# Editing an antibody Fv against a Paenibacillus antitoxin

The target is an MbcA/ParS/Xre antitoxin family protein from Paenibacillus.

Target sequence: MSDIYDIYGEKYNKDSWQKFVDIHQELYDPIDPLLKTKMSQTTIPKDIQIVLLAKLGEYTFQWIERTIPALDHQTPLSYLQTEQGTNALRAAIMRMPN

Starting Fv, with heavy (HC) and light (LC) chains each numbered sequentially: VH: EVQLVESGAEVKKPGSSVKVSCKASGYHDEFYAIHWVRQAPGQGLEWMGGIDREFGEQYYAQKFQGRVTITADESTSTAYMELSSLRSEDTAVYYCARRNSMIPARGPVWGQGTTVTVSS VL: QSALTQPASVSGSLGQSVTISCTGTSSDIIDQDHVSWYQQHPGKAPNLMIYEDIRTSGVSNRFSGSKSGNTASLTISGLQAEDEADYYCSSEDVTFSEVFGGGTKLTVL

Folding the sequences together gives this model.
Amino acid sequence: MSDIYDIYGEKYNKDSWQKFVDIHQELYDPIDPLLKTKMSQTTIPKDIQIVLLAKLGEYTFQWIERTIPALDHQTPLSYLQTEQGTNALRAAIMRMPN
Amino acid sequence: EVQLVESGAEVKKPGSSVKVSCKASGYHDEFYAIHWVRQAPGQGLEWMGGIDREFGEQYYAQKFQGRVTITADESTSTAYMELSSLRSEDTAVYYCARRNSMIPARGPVWGQGTTVTVSS
Amino acid sequence: QSALTQPASVSGSLGQSVTISCTGTSSDIIDQDHVSWYQQHPGKAPNLMIYEDIRTSGVSNRFSGSKSGNTASLTISGLQAEDEADYYCSSEDVTFSEVFGGGTKLTVL
């Protein structure tokens, strides 16, 4: 479990992530402006905001603060504290079930 | 949609073993665990153990430690539960359940259940 | 202790509210663990209704989960006939060990 950062970081690919964001832009665009406004008030990087709202909608705001078994029982917000953690979270999000 | 198909019903004698399979088909998911839960006739749910797909780690309920072995074959998307030294009290429906380890609130997908009858 | 205690049965009339309790032997079990609530109709596999205090997709807002100390609670408001089922709590710790409560049969009068 302590190796989760290394495993996800090793799987992170910037070009793959950008393509993933681009695919989700179409799902993000029609999302309720109130959710977009609420998300814009967070410190979450914009590319991650797009994908999370597209995949999880309003549930994003609960998910990001809760301990997640697949993230070694840590919160997604805790991953965002470092660049390595943020990239690990990006890689994990690309593997997230639909 | 992911679907889980379990192996067929089994009738076993006391003292033998049973191995139930649980094959996933459909959408490929990355963050899941396979849990095994049994239910004796007219009784409640009883967690037996599970296996994390990503790292292959096994978890066992203390009651079954030493009698249950849970394995997985990623190449065939199949998990297995083997219960040894069977007794009549092991007569139950055995479910596999695929839990979402990344988004637990979406809930598990369940197999159809495998009836195991242990009788002399 | 690995056991979770639920009442064997509860009942309520159509339109009323009921609460099903799930009590561990220690607040550390309930406070630190991920608690879930499952509904099971006869002959069917269980269905996850609540993960901690989060309803799963498609679950009515009549269902809510809460916890306090070593007791988790499932509250069902506006009871309907289809709510008649068996309900199980479960608790998962950080080592992925899980335990189910004994189950509660809900009868809708």

Every structure here is a computed model of binder and target, so the binding outcomes are predictions rather than measurements.

## The HC loops and the target's C-terminal end

Problem 1. HC Phe31 rests against target Tyr8, Ala70, Ala92, Arg95 and Met96, while HC Arg106 hydrogen-bonds to the backbone of target Lys55 and Asn98. What follows from changing Phe31 to Tyr and Arg106 to Trp?

Solution. The predicted effect is positive, and this mutant replaces the start as the parent sequence, the basis for further edits and comparisons. Tyr31 keeps most of the ring's packing and hydrogen-bonds to the backbone of target Ala92, while Trp106 lies against target Pro97 and Asn98. The added hydroxyl, the broad indole or both could be responsible.

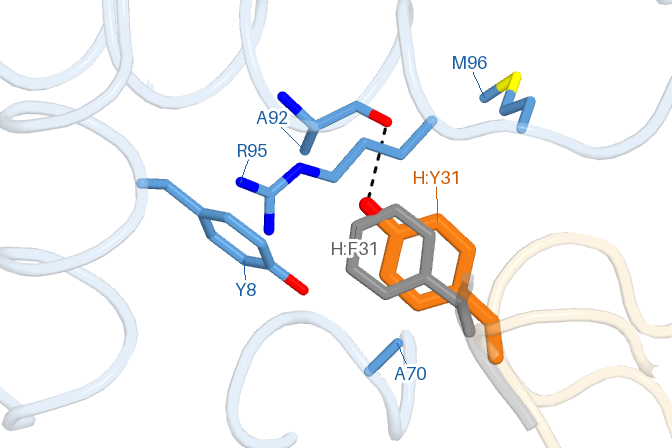
HC Phe31 to Tyr, with the old side chain gray, the new one orange and target Tyr8, Ala70, Ala92, Arg95 and Met96 blue. Only one of the repeated predictions is pictured each time, with dashes for its possible hydrogen bonds; the description keeps to bonds found in a majority of the models.

Problem 2. HC Tyr31 now combines ring packing with that bond to target Ala92, and LC Thr95 grazes target His73. How does a mutant with Tyr31 to His and Thr95 to Ile fare?

Solution. Its predicted effect is strongly negative, and no reliable complex emerges. The smaller, more polar histidine may fill the tyrosine's site poorly, though the LC edit could contribute.

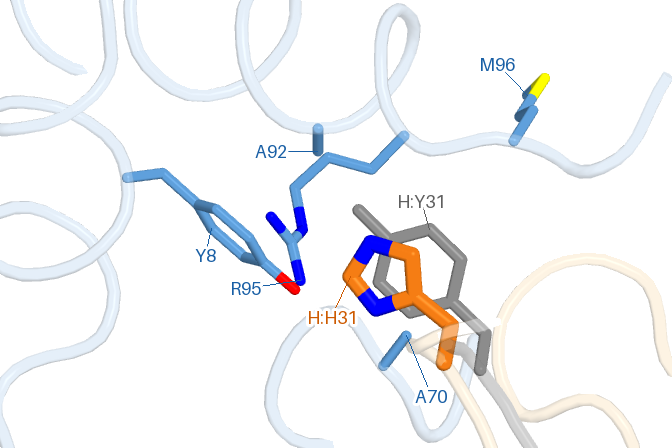
HC Tyr31 to His, with target Tyr8, Ala70, Ala92, Arg95 and Met96.

Problem 3. HC Ser101 shares a backbone-to-backbone hydrogen bond with target Ala70, and HC Pro104 brushes target Tyr59 and Ile68. What comes of Ser101 to Tyr with Pro104 to Tyr?

Solution. The pair has a strongly negative predicted effect, and the binder cannot be placed with confidence. Two large rings may crowd this loop, and removing proline may loosen its shape.

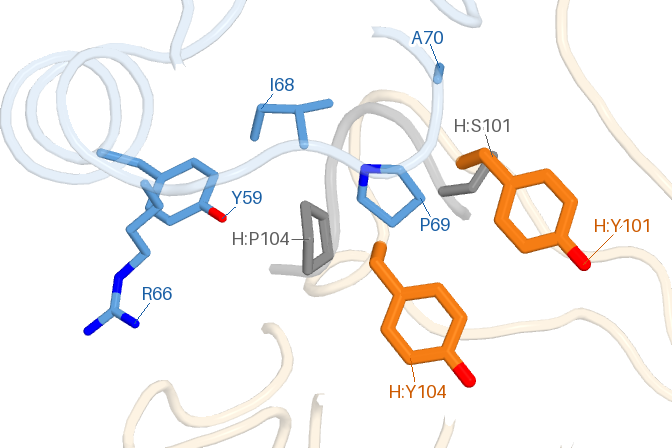
HC Ser101 to Tyr and Pro104 to Tyr, with target Tyr59, Arg66, Ile68, Pro69 and Ala70.

Problem 4. The ring of HC Tyr31 sits among target Tyr8, Ala70, Arg95 and Met96. What does Tyr31 to Lys do alone?

Solution. The predicted effect is strongly negative. The binder shifts, and of those partners Lys31 keeps only Arg95. A flexible cation probably cannot replace a ring in this largely nonpolar site, especially beside another positive charge.

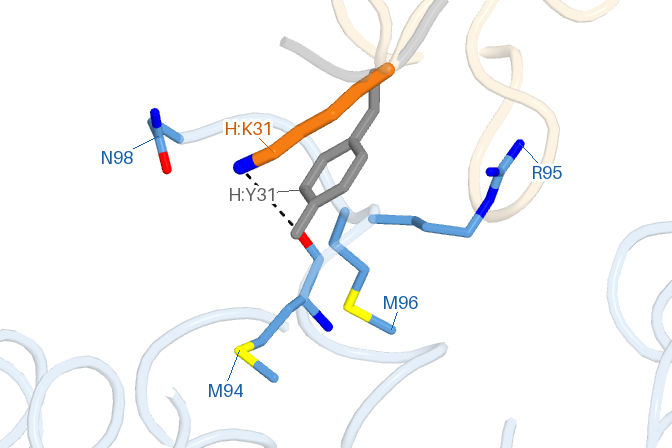
HC Tyr31 to Lys near target Met94, Arg95, Met96 and Asn98, with the old binder overlaid on the new pose.

Problem 5. HC Asn100 just reaches target Pro97, and LC Asp93 has no consistent target partner. What happens with Asn100 to Val and Asp93 to Met?

Solution. Together they have a negative predicted effect. Val100 packs against target Pro97 and Met93 finds no partner, while HC Tyr31 loses its bond to target Ala92 and its contact with Met96. That disturbance may outweigh the added packing.

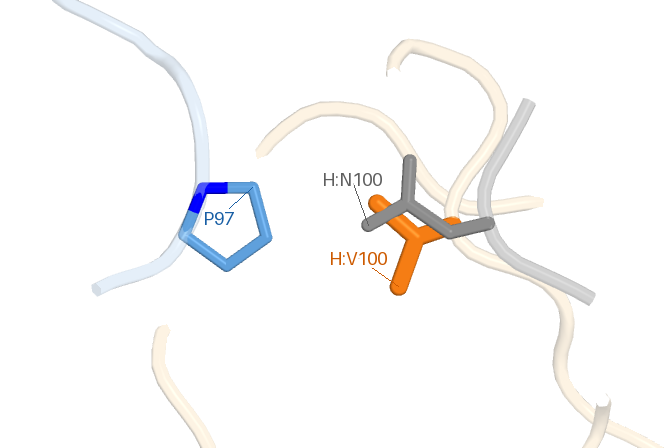
HC Asn100 to Val beside target Pro97.

## Polar residues around the interface

Problem 6. LC His34 leans on target Arg66. What is the effect of His34 to Ala?

Solution. The predicted effect is positive, making this mutant the parent sequence. Ala34 only skims Arg66, and no new contact explains the gain. A small side chain may simply leave the arginine more room.

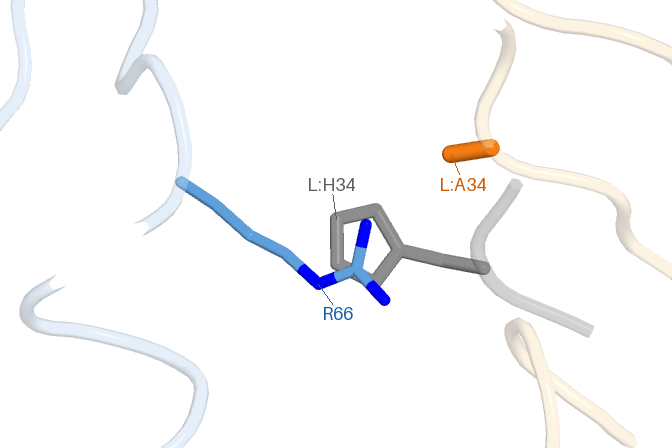
LC His34 to Ala beside target Arg66.

Problem 7. HC Glu54 lies against target Ala70, and LC Asp53 hydrogen-bonds to target Gln62. How do Glu54 to Phe and Asp53 to Leu change things?

Solution. This mutant has a strongly negative predicted effect and no dependable pose. Leucine's side chain cannot make the hydrogen bond, and phenylalanine may be too bulky, but neither edit is tested alone.

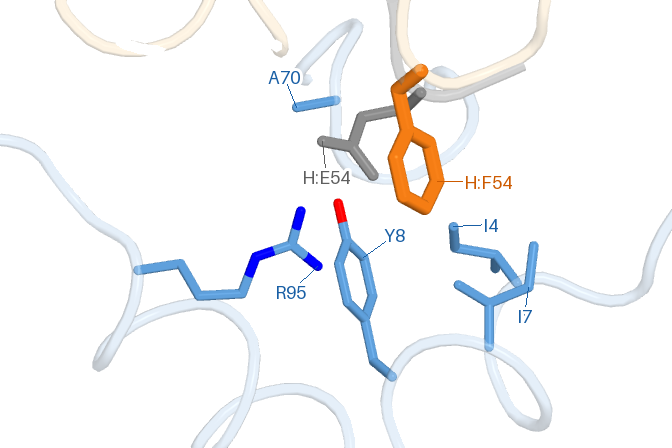
HC Glu54 to Phe, overlaid on the earlier design's pose, with target Ile4, Ile7, Tyr8, Ala70 and Arg95.

Problem 8. HC Asp29 touches target Pro97. What does Asp29 to Ile bring?

Solution. It brings a strongly negative predicted effect. Ile29 makes no lasting target contact, although HC Trp106 gains one with target Leu56. The contacts hardly explain so large a drop; perhaps aspartate supports a loop shape that branched isoleucine disfavors.

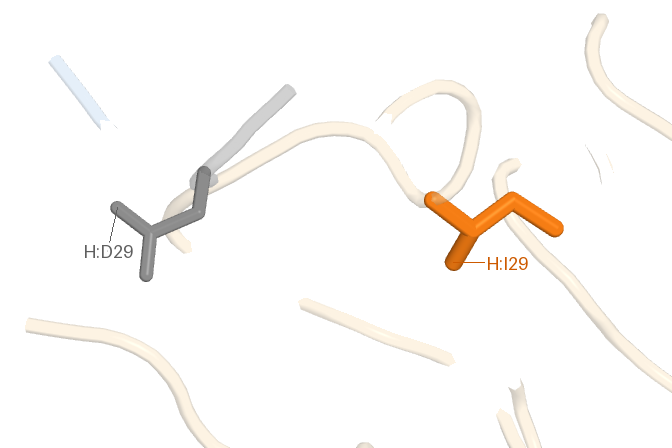
HC Asp29 to Ile, with the old binder overlaid on the new pose and no target residue near enough to draw.

Problem 9. HC Glu54 and HC Ser101 both meet target Ala70, through packing and a backbone bond respectively. What results from Glu54 to Val with Ser101 to Lys?

Solution. The predicted effect is negative. Lys101 keeps the bond and packs against target Pro69 and Ala70, while Val54 only grazes target Tyr8 and Ala70. The cost could lie in looser packing at 54 or in a charge placed against nonpolar residues.

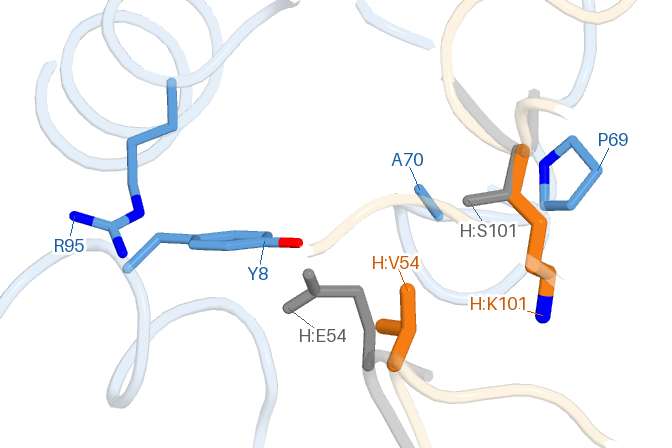
HC Ser101 to Lys and Glu54 to Val, with target Tyr8, Pro69, Ala70 and Arg95.

## The hydrophobic contacts

Problem 10. HC Ile103 nestles against target Leu56, Tyr59 and Pro97, and LC Ile54 lightly touches target Tyr59 and Gln62. How does Ile103 to Val with Ile54 to Trp compare with the parent sequence?

Solution. On balance the predicted effect is negative. Val103 keeps target Leu56 and Tyr59 but loses Pro97, while Trp54 settles against target Glu58 and Tyr59. Isoleucine's extra carbon may matter at 103, though the tryptophan could carry its own cost.

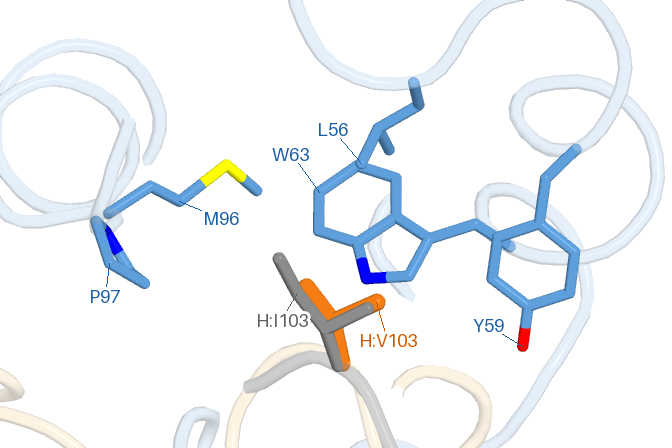
HC Ile103 to Val among target Leu56, Tyr59, Trp63, Met96 and Pro97.

Problem 11. HC Ser101 bonds to the backbone of target Ala70, and LC Phe96 covers the neighboring Pro69. What about Ser101 to Lys with Phe96 to Leu?

Solution. A negative effect is predicted. Lys101 keeps the bond and touches Ala70, but Leu96 loses hold of the target. The binder shifts, breaking the salt bridge from HC Glu30 to target Arg95 and the bond from HC Tyr31 to target Ala92. Either edit might unseat it.

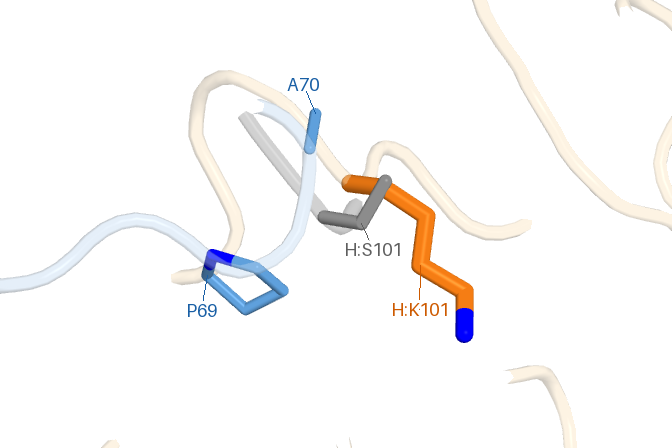
HC Ser101 to Lys beside target Pro69 and Ala70.

Problem 12. HC Phe55 contacts target Ile4, Ala70 and Asp72. What does Phe55 to Leu do?

Solution. Its predicted effect is negative. Leu55 retains Ile4 and Asp72, but both it and HC Glu54 lose target Ala70. Leucine probably lacks the breadth to span this surface.

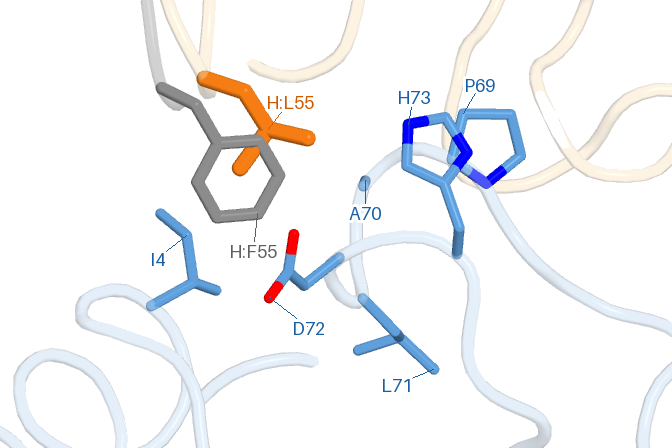
HC Phe55 to Leu, with target Ile4 and the loop from Pro69 to His73.

Problem 13. HC Met102 sits among target Trp63, Ala70, Leu71 and Met96, and its backbone hydrogen-bonds to Trp63. How does Met102 to Trp fare?

Solution. The predicted effect is strongly negative, with no trustworthy placement of the binder. A pocket that accepts slender, flexible methionine likely has no room for a rigid indole.

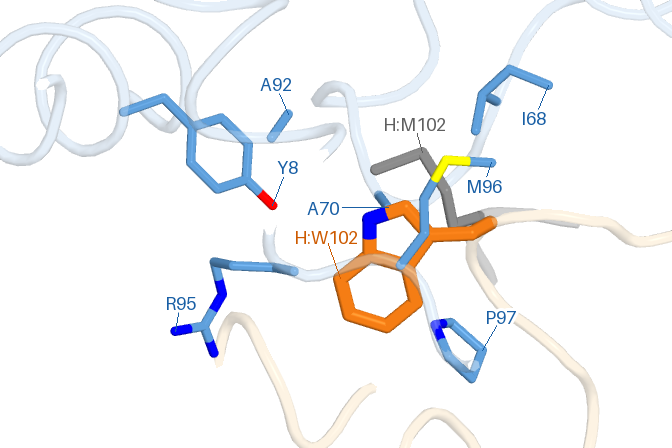
HC Met102 to Trp, with target residues including Ile68, Ala70, Ala92 and Met96.

## CDR-H2 and the target loop from Arg66 to His73

Problem 14. HC Asp52 brushes target His73, and HC Arg53 lies near target Arg95. What follows from Asp52 to Leu and Arg53 to Ser?

Solution. The predicted effect is positive, and both edits enter the parent sequence. Leu52 packs against target Pro69, Ser53 has no regular partner, and HC Phe55 lets go of target Asp72. New nonpolar contact, relief of repulsion between the arginines, or both may explain the gain.

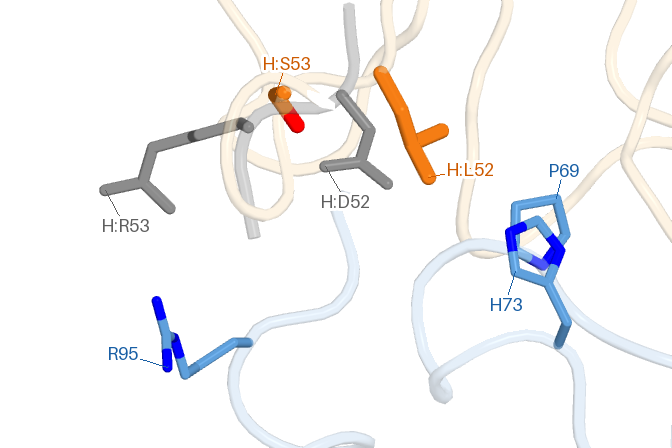
HC Asp52 to Leu and Arg53 to Ser, with target Pro69, His73 and Arg95.

Problem 15. HC Phe55 now rests on target Ile4 and Ile7, while LC Glu52 touches target Gln62 and forms a salt bridge with Arg66. What happens with Phe55 to Met and Glu52 to Trp?

Solution. A strongly negative effect is predicted. The binder adopts a different pose, with Met55 on target Met94 and Arg95, and Trp52 on target Arg66, Ile68 and Pro69. The ring, the salt bridge or both probably help set the parent's orientation.

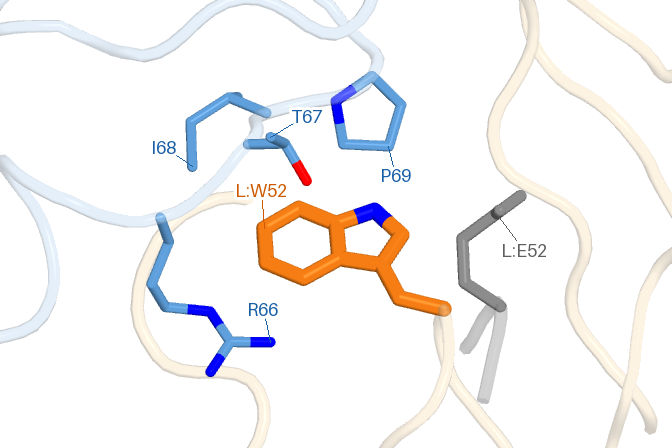
LC Glu52 to Trp near target Arg66, Thr67, Ile68 and Pro69, with the old binder overlaid on the new pose.

Problem 16. LC Asp33 makes glancing contact with target Arg66. What is the effect of Asp33 to Gln?

Solution. The predicted effect is about neutral, and the parent sequence stays. Gln33 touches Arg66 just as lightly, suggesting that this charge contributes little.

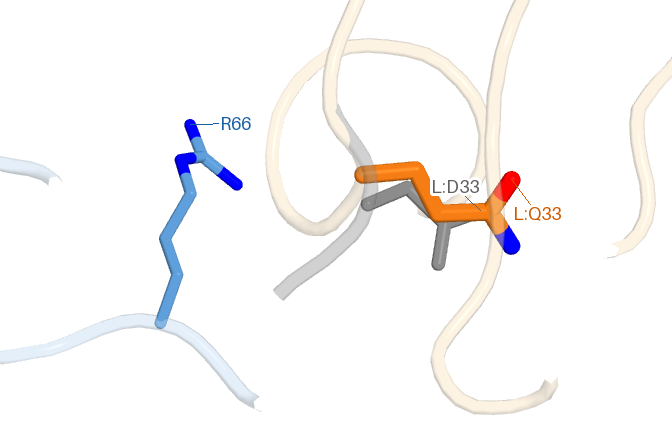
LC Asp33 to Gln beside target Arg66.

Problem 17. HC Ser101 still pairs with target Ala70 through the backbone. What does Ser101 to Lys do by itself?

Solution. Alone, it has a strongly negative predicted effect. Lys101 keeps the bond and packs against target Pro69 and Ala70. HC Glu30 and Tyr31 gain links to target Lys11, but Tyr31 loses target Ala70, Met96 and the bond to Ala92. The long side chain seems to dislodge that tyrosine. It may also have hurt mutants 9 and 11, whose milder losses come with other edits and an earlier parent.

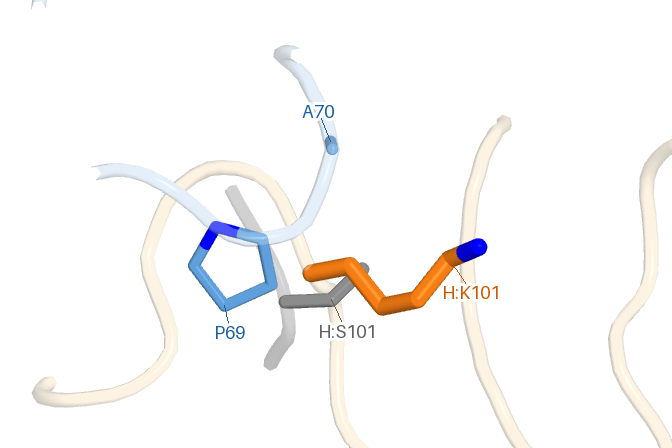
HC Ser101 to Lys, with target Pro69 and Ala70.

## The interface as a whole

Mutant 14 is the best design overall, with a strongly positive predicted effect relative to the start. It carries HC Phe31 to Tyr, Asp52 to Leu, Arg53 to Ser and Arg106 to Trp, plus LC His34 to Ala.

Final sequence: VH: EVQLVESGAEVKKPGSSVKVSCKASGYHDEYYAIHWVRQAPGQGLEWMGGILSEFGEQYYAQKFQGRVTITADESTSTAYMELSSLRSEDTAVYYCARRNSMIPAWGPVWGQGTTVTVSS VL: QSALTQPASVSGSLGQSVTISCTGTSSDIIDQDAVSWYQQHPGKAPNLMIYEDIRTSGVSNRFSGSKSGNTASLTISGLQAEDEADYYCSSEDVTFSEVFGGGTKLTVL

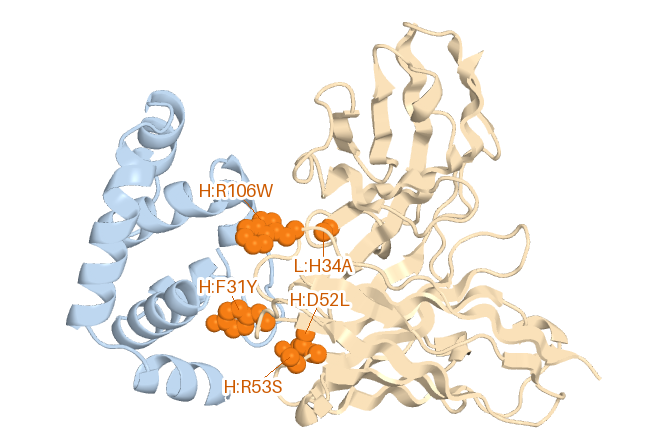
The final complex, with the target pale blue, the binder pale orange and side chains that differ from the start as orange spheres.

The predictions favor a closely fitted core around target Ala70 and Met96: tyrosine at HC 31 for packing and a bond to the target's backbone, a small residue at HC 101, and flexible methionine at HC 102. They also favor aspartate at HC 29, phenylalanine at HC 55 and a small side chain at LC 34.

Paired edits give less certain support to nonpolar side chains on the target's prolines, with HC Ile103 and Trp106 on Pro97 and HC Leu52 and LC Phe96 on Pro69. The same caution applies to LC Glu52 and Asp53 as polar partners for target Arg66 and Gln62.

The models favor avoiding positive charge near target Arg95, extra bulk at HC 101 or 102, and new contacts that come at the expense of those made by HC Tyr31.